Tuning a minibinder against Immunity protein 10

A lone tryptophan sits at the edge of a binding site on Immunity protein 10 from Pseudomonas, a surface of partly hydrophobic strands bordered by acidic loops. All structures and binding effects described here come from computation, not measurement.

The target sequence is: MDNKFTAICFNSSREEDALIVGFADSHDEPSEFIILQRSDEIDDQDEDLGQDTYYVEVGSPGVAGYGGLKKVEIFVDKVVFSFVEAYGWVQSLNSVQVNISSSVVESEEIFLALNDVFMGEVTLLRY

The starting minibinder, 82 residues long, is: RSVLSGMSPDELIELLIEAREELRSLFTSGDLGPDFTDVRKLLRALRREIRERGIDIEAVNKAYRQAEARREEAEEEEKRRR

Predicted starting complex, target first:
């Protein structure tokens, strides 16, 4: 399954202990979104539970889990999230393409935010 | 070790779904104050408890999709009544 939507919302929140980055098709009650999170405070329990990495939530088909991204490609007016084939929580989802205008957010800002979330665990390419 | 430890698996999943929806709403609207921080911390605690108990992530995702489907049906019925 390859999902595609147009985002009018980009947001990034750098908390003291966490980073959240997301794209959505609406500021109010979005139907399509992809939101990524990473905790900076990782302990032995997080490692034992497999929660010492980034977390992803995808609105369609309504799945979420830790890890699972193969690569993310940032273009001028879109971002393509490619998932690992048959990864646990990902199931049949192959990719999410987020079309987003540079008037909403610059590709450099997207890159910096995702780079901080992934911390080198996901191939992040900027075109 | 928390109040979450006394909740049933179904109660944990329900709370997780509600917290996800609240976080999403606050985040996309740009309301990133103390409520956002509280919900984010609750969500982290919920994800840890669910994982610690061995609750299947597939069951969580299925429950979420079912909740979204029910909400969409309600919205469409509301539109038809107008």
């Amino acid at each position: 399954m390859d999902n595609k939507f147009t985002a009018i919302c980009f947001n990034s929140s750098r908390e003291e202990d966490a980073l959240i980055v997301g794209f959505a098709d609406s500021h109010d009650e979005p139907s399509e979104f992809i939101i990524l999170q990473r905790s900076d405070e990782i302990d032995d329990q997080d490692e034992d539970l497999g929660q010492d990495t980034y977390y992803v939530e995808v609105g369609s088909p309504g799945v979420a889990g830790y890890g699972g991204l193969k690569k993310v490609e940032i273009f001028v007016d879109k971002v393509v999230f490619s998932f690992v084939e048959a990864y646990g929580w990902v199931q049949s989802l192959n990719s999410v393409q987020v079309n987003i205008s540079s008037s909403v957010v610059e590709s450099e800002e997207i890159f910096l935010a995702l780079n901080d979330v992934f911390m080198g665990e996901v191939t992040l390419l900027r075109y | 070790r928390s109040v979450l430890s006394g909740m049933s698996p179904d109660e944990l999943i329900e709370l997780l779904i509600e917290a996800r929806e609240e976080l999403r709403s606050l985040f996309t609207s740009g309301d990133l104050g103390p409520d956002f921080t509280d919900v984010r911390k609750l969500l982290r605690a919920l994800r840890r408890e669910i994982r610690e108990r061995g609750i299947d992530i597939e069951a969580v995702n299925k429950a979420y999709r079912q909740a979204e489907a029910r909400r969409e049906e309600a919205e469409e019925e509301e539109k038809r009544r107008r």

That tryptophan is target W89. The binder meets the site with three helices, and each variant is compared with its parent, the best design so far. Mutations are always in the binder, and target residues are marked as such.

The first variant combines R24I, R48V and E58Y, which lower predicted binding. In helix 1, I24 still touches target F33 but loses arginine's salt bridge to target E57 and its packing against target P30 and I35. In helix 2, V48 cannot pair with target D43 and D46. Y58 in helix 3 gains a hydrogen bond to the backbone of target G88, apparently too little to offset the lost charge pairs. The starting design remains the parent.

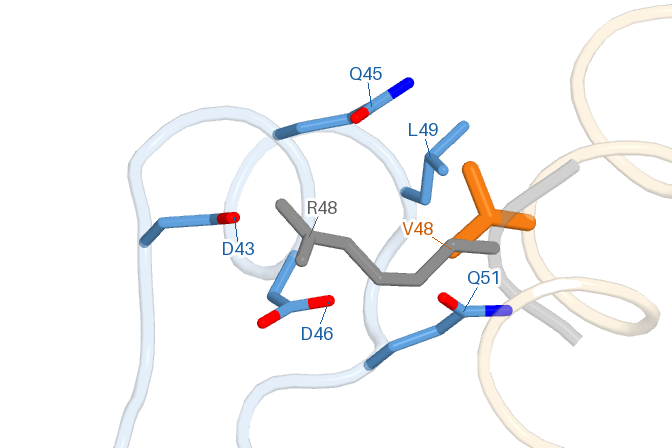
R48V is shown with the old side chain in gray, the new one in orange, and target D43, Q45, D46, L49 and Q51 in blue. These views use one predicted model apiece and draw its polar contacts as dashes; a bond that most other predictions lack is treated as absent in the text.

Against the target, the I57Q form is predicted to perform better than the parent. Isoleucine at this helix 3 position rests against target W89. Glutamine keeps that contact, extends to target A64 and G65, and hydrogen-bonds to the backbone of target A64. The gain plausibly comes from an amide satisfying a backbone group that a hydrocarbon cannot. I57Q is carried forward.

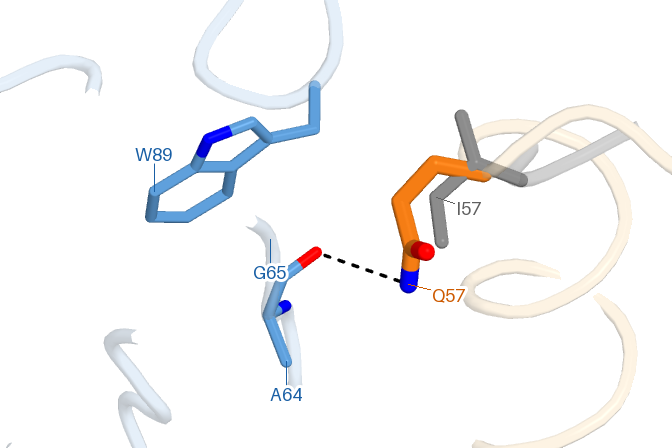
I57Q is shown with target A64, G65 and W89.

Next is the variant with T28V, S29A, E52L and E68L, whose computed binding is stronger than the parent's. In helix 1, V28 gives up threonine's side-chain hydrogen bond to target H27, keeps the one from its own backbone, and adds contact with target P30. L52 in helix 2 trades a hydrogen bond to target Q45 for packing against it. A29 and L68 only graze the target. Nonpolar surface may suit these spots, though no single mutation can be credited. All four are kept.

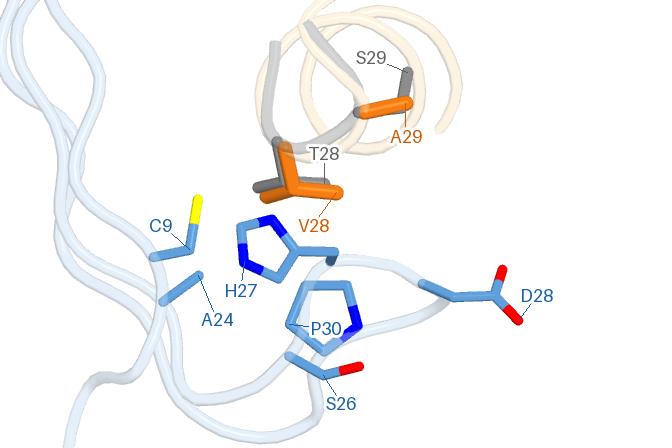
T28V and S29A are shown near target C9, A24, H27 and P30.

L32F with R48K makes predicted binding stronger. In the loop after helix 1, leucine hardly reaches target N11 and S13, whereas the larger phenylalanine ring lies against them. K48 loses a hydrogen bond to target Q45 but preserves the salt bridges to target D43 and D46, suggesting that either basic residue can serve there. Both mutations join the parent.

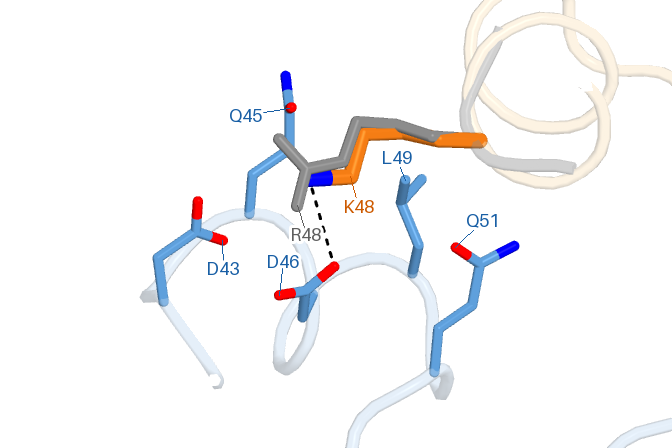
R48K is shown with target D43, Q45, D46 and L49.

Here R24W, K41N and Q57F lower predicted binding sharply. W24 covers target F33 and I35, but offers target E57 a hydrogen bond in place of a salt bridge. F57 shifts toward target Y55 and Y66, leaving target W89 and losing the bond to the backbone of target A64. Position 41 has little contact to lose. Aromatic bulk seems a poor exchange for these polar pairings, and the variant is dropped.

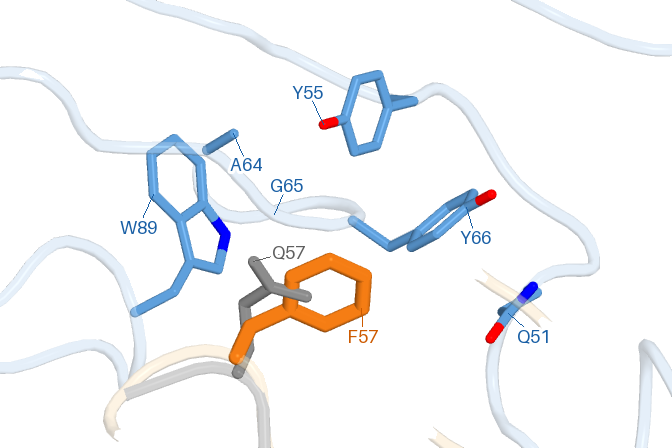
Q57F is shown among target Y55, A64, G65, Y66 and W89.

The form carrying E75R and K79R is expected to perform on a par with the parent. Both positions lie near the end of helix 3, and neither holds a lasting contact with the target before or after. Added positive charge seems to do little without a partner, even against an acidic protein. The parent is unchanged.

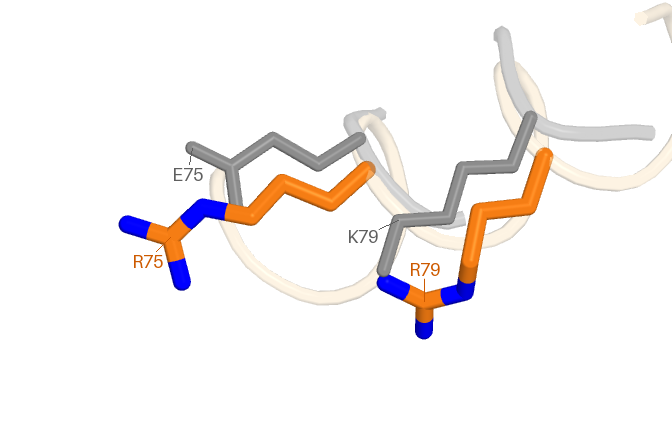
E75R and K79R are shown, with no target residue close enough to draw.

For the variant with A29D, F36K, R40E and Q57F, modelled binding is weaker than the parent's. R40 in helix 2 pairs with target E15 and D17 and lies along target A18 and I20. Glutamate retains only the contact with target A18 and brings a negative charge toward those acids. K36 keeps phenylalanine's neighbours, D29 stays marginal, and F57 again forfeits the bond to target A64. Charge repulsion may contribute to the decline, and none of the mutations is kept.

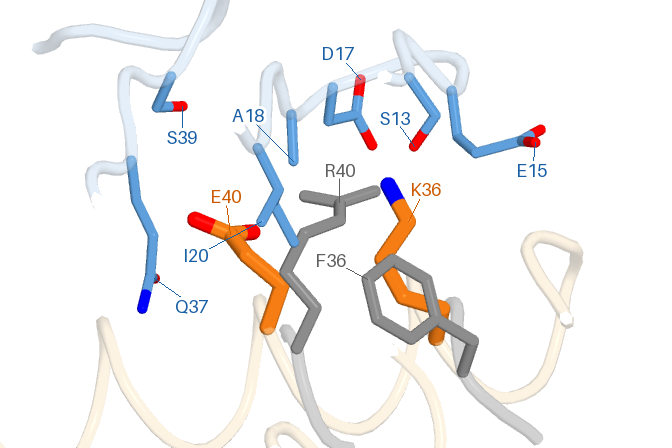
R40E and F36K are shown with target E15, D17, A18 and I20.

Together, R20I, F32Q, R51W and E58T make predicted binding much weaker. In helix 1, I20 loses arginine's hydrogen bond to target Y55 and salt bridge to target E57. Q32 bonds to target S13 but leaves target N11, and T58 lets go of target G88 and Q91. W51 adds contact with target Q45, while nearby binder R47 loses its bonds to target Q51 and Y66. The losses are too scattered to blame on one mutation, and the parent stands.

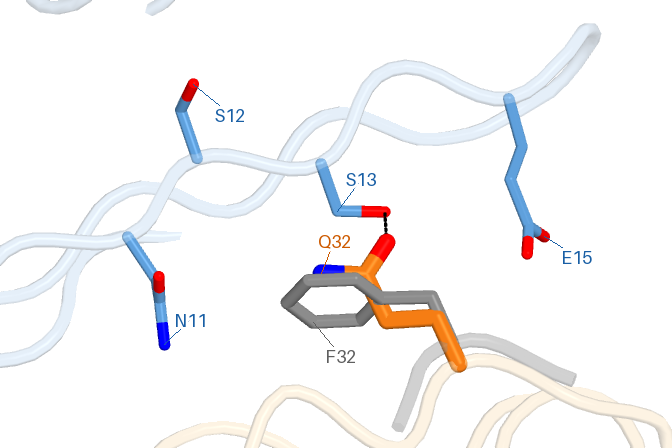
F32Q is shown with target N11, S12, S13 and E15.

Here R40T, R51A, E58L and E72A keep predicted binding about steady. T40 surrenders the salt bridges to target E15 and D17, but binder K41 now pairs with target E16, and binder R44 with target D17. A51 still touches target L49, L58 rests against target G88, W89 and Q91, and A72 is off the interface. Neighbouring charges and new packing may cover for the missing arginine. The variant is not adopted.

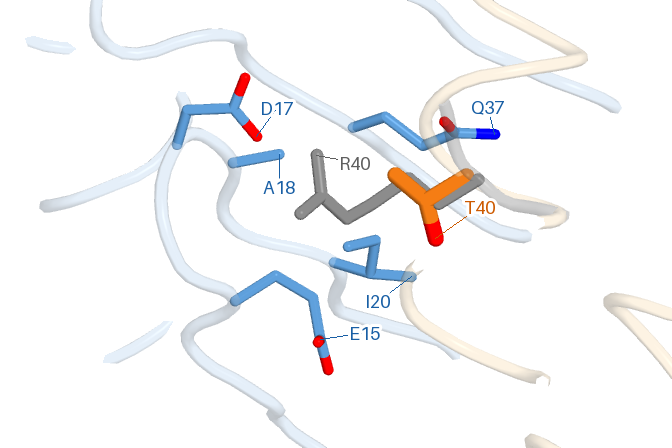
R40T is shown with target E15, D17, A18 and I20.

Against the target, the L23Q form performs about as well as the parent in the prediction. Leucine and glutamine alike merely brush target Q37 from helix 1, so there seems little to gain or lose. The parent keeps L23.

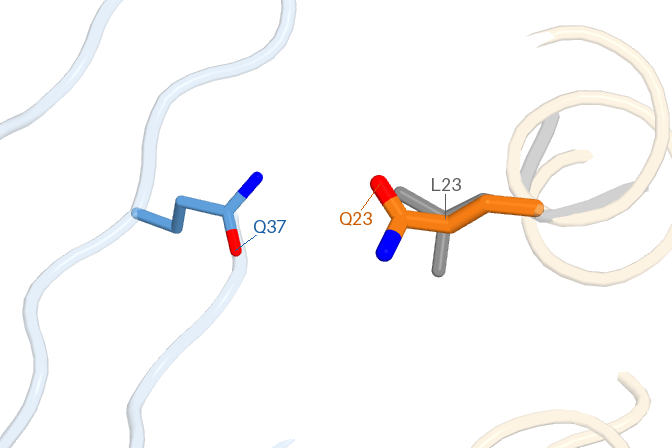
L23Q is shown beside target Q37.

The variant pairing R20K with K48Q has far weaker computed binding than the parent. K20 keeps the hydrogen bond to target Y55 but no longer pairs with target E57, perhaps because lysine is shorter. Neutral Q48 replaces the salt bridges to target D43 and D46 with a hydrogen bond to the latter, and binder Q57 loses its packing. Breaking charge pairs in separate regions is a likely cause, and both mutations are discarded.

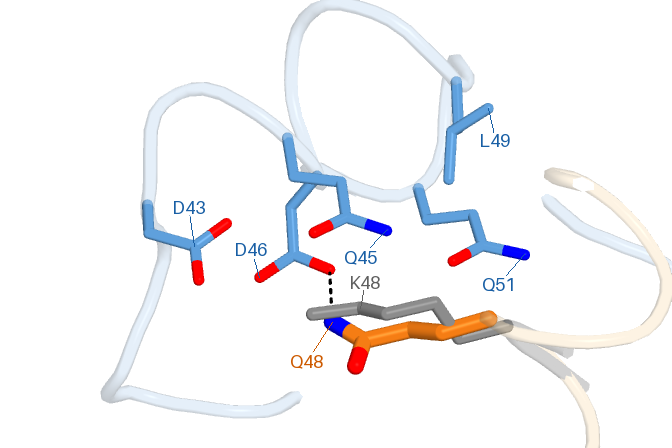
K48Q is shown with target D43, Q45, D46 and L49.

R20M, Y64F and E75R make modelled binding stronger. M20 gives up arginine's polar bonds but still lies against target E57. In helix 3, Y64 scarcely meets the target, whereas F64, lacking the hydroxyl, settles onto target F33, G62 and V63. Binder L68 also reaches target F33, although binder Q57 loses packing. R75, idle in the earlier variant, now forms a salt bridge with target E29 and a hydrogen bond with target S31. Helix 3 may be seated differently, which would explain why the same mutation now finds partners. All three are carried forward.

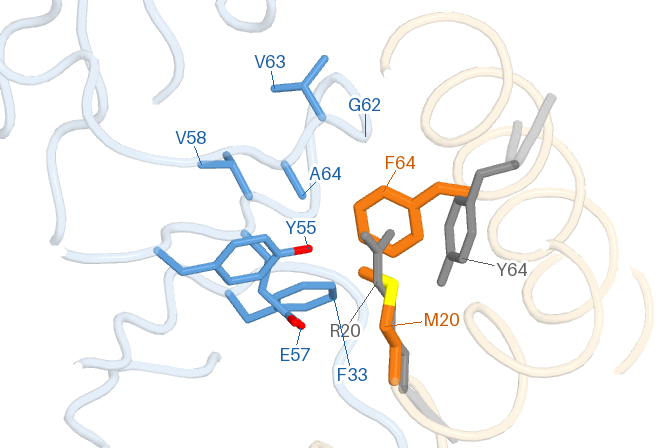
Y64F and R20M are shown with target F33, Y55, E57, G62 and V63.

Here F27T, R65K and E72F lower predicted binding. From helix 1, the F27 ring spreads across target N11, I20, V21, G22 and I35. Threonine keeps the backbone hydrogen bond to target N11 but packs only against target I20. K65 stays on target P61 and G62 while switching hydrogen-bond partners, and F72 finds no lasting contact. Uncovering the hydrophobic strand surface is the likeliest cost, and the parent is retained.

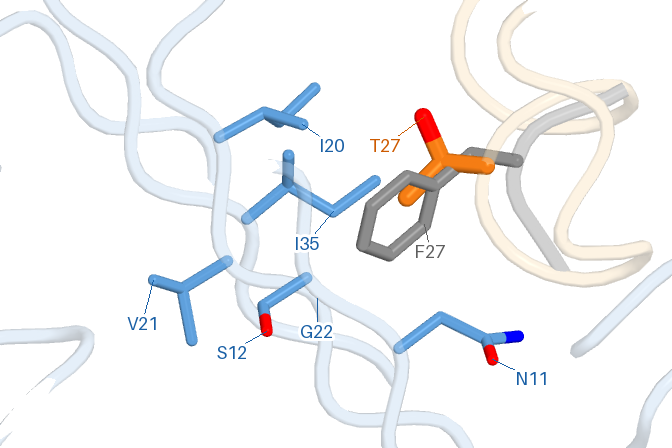
F27T is shown with target N11, I20, V21, G22 and I35.

The form with S25Q and L43M is predicted to perform on a par with the parent. Q25 reaches from helix 1 to bond with the backbone of target E29, where serine has no contact, and M43 in helix 2 just skims target Q37 and E57. A hydrogen bond at the rim may only replace one made with water. Neither mutation is kept.

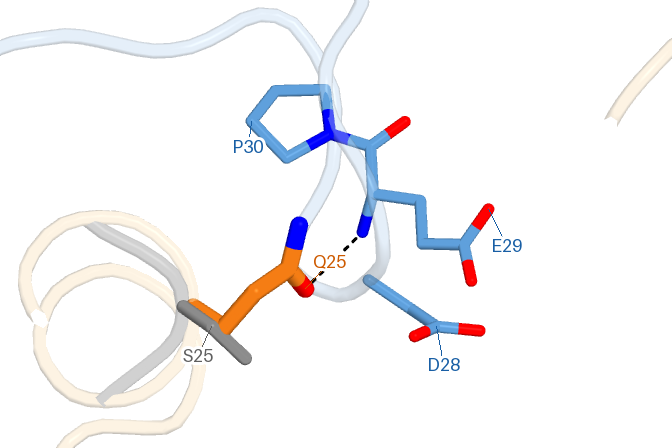
S25Q is shown with target D28, E29 and P30.

Next comes the variant with R24Y, A29V and R71E, whose expected binding is weaker than the parent's. Y24 stays against target P30 and F33 but loses target I35 and the salt bridge to target E57. In helix 3, R71E removes a salt bridge to target E29, while binder position 29 remains peripheral. Either lost charge pair could account for the result, and the variant is set aside.

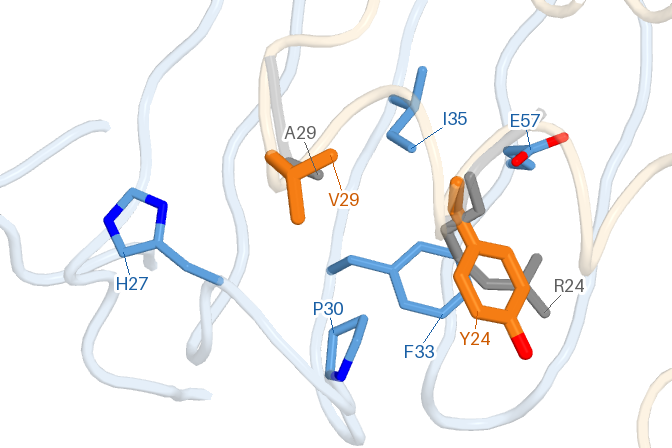
R24Y and A29V are shown with target H27, P30, F33, I35 and E57.

L23Q, tried again on the current parent, makes predicted binding essentially no different. Glutamine now comes near target E57 as well as target Q37, but engages neither firmly. The position again appears tolerant, and leucine stays.

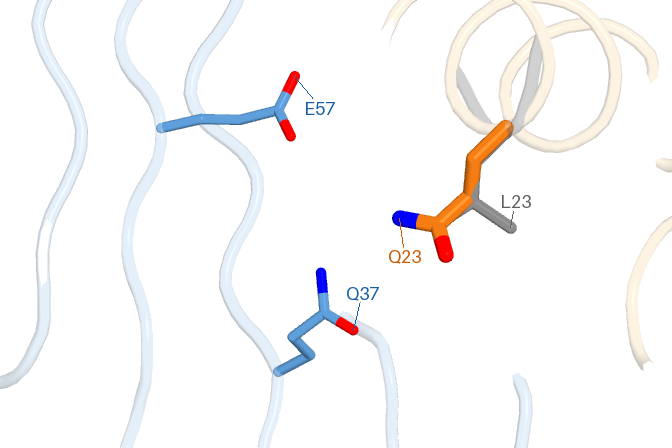
L23Q is shown with target Q37 and E57.

Here G6A keeps computed binding steady. The residue lies in a loop near the binder's amino terminus and has no stable target contact in either form, so the added methyl group presumably has nothing to act on. The parent keeps glycine.

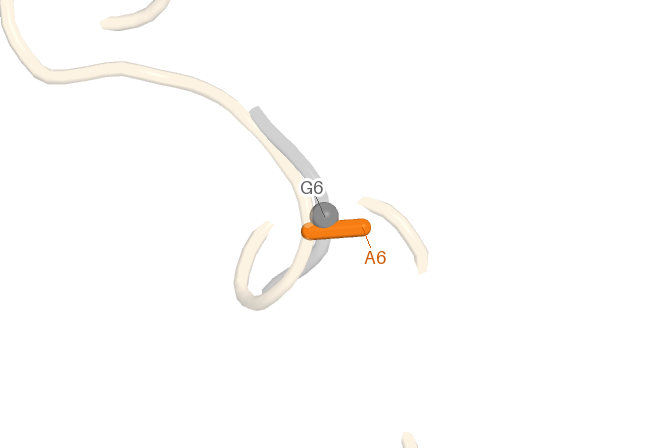
G6A is shown, with no target residue near enough to draw.

Against the target, the K41R form is expected to perform much like the parent. Lysine only approaches target D17 from helix 2, whereas arginine forms a salt bridge with it. Elsewhere, binder R51 loses its bond to the backbone of target L49. Since binder R40 already pairs with target D17, another partner may add little. K41R is not adopted.

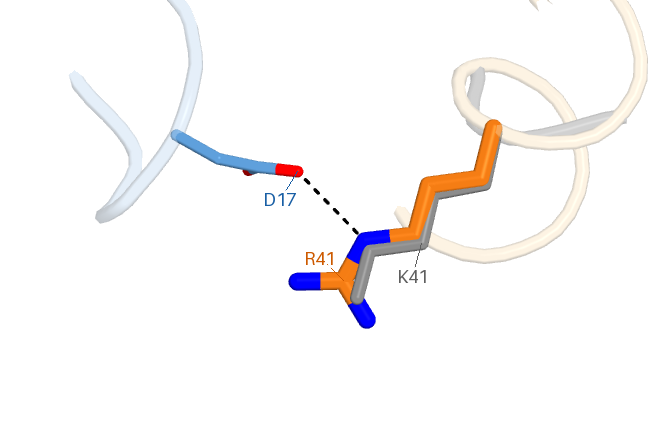
K41R is shown beside target D17.

R44Q leaves modelled binding about the same. Glutamine at this helix 2 position keeps the hydrogen bond to target S39 but loses the bond to the backbone of target E41 and the salt bridge to target D46. New hydrogen bonds from binder R47 to target Q37 and from binder K48 to target Q45 may compensate. The parent keeps R44.

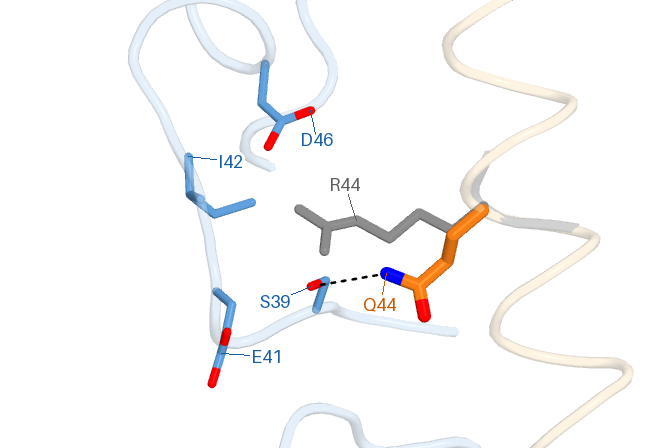
R44Q is shown with target S39, E41, I42 and D46.

The best design overall carries R20M, T28V, S29A, L32F, R48K, E52L, I57Q, Y64F, E68L and E75R. It is predicted to bind far better than the starting design, and its interface is modelled with confidence.

Its sequence is: RSVLSGMSPDELIELLIEAMEELRSLFVAGDFGPDFTDVRKLLRALRKEIRLRGIDQEAVNKAFRQALARREEAREEEKRRR

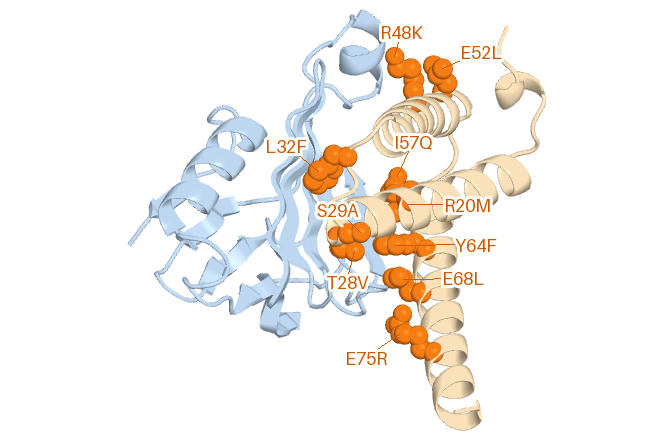
The whole final complex is shown with the target in pale blue, the binder in pale orange, and side chains that differ from the start as orange spheres.

The predictions favor a binder that covers this target's strands with nonpolar side chains and meets particular acids with positive charge. Much of the evidence comes from combined mutations, so individual roles are inferred. Phenylalanine suits binder position 27 over target I20 and I35, position 32 against target N11 and S13, and position 64 on target F33 and V63. Binder V28, L52 and L68 extend that cover. At position 57, glutamine bonding to the backbone of target A64 is the only predicted gain traced to a single mutation.

The favored charges are arginine at binder position 24, facing target E57, and lysine or arginine at 48, facing target D43 and D46. Every variant that removes either charge has weaker predicted binding. Binder R71 and R75 add pairing with target E29, and binder R47 and N61 contribute hydrogen bonds, though those two are never mutated. Other salt bridges appear dispensable, since glutamine is tolerated at 44 and threonine at 40 when neighbours form new contacts. Position 20 need not be charged either: methionine, which stays against target E57, belongs to an improved variant, while isoleucine and lysine lose that packing and belong to much poorer ones.

The predictions argue against shrinking binder F27, replacing R24 or Q57 with aromatic rings, neutralizing position 48, or placing acids at 40 and 71, opposite the target's own. They offer little reward for changes at binder positions that remain out of the target's reach.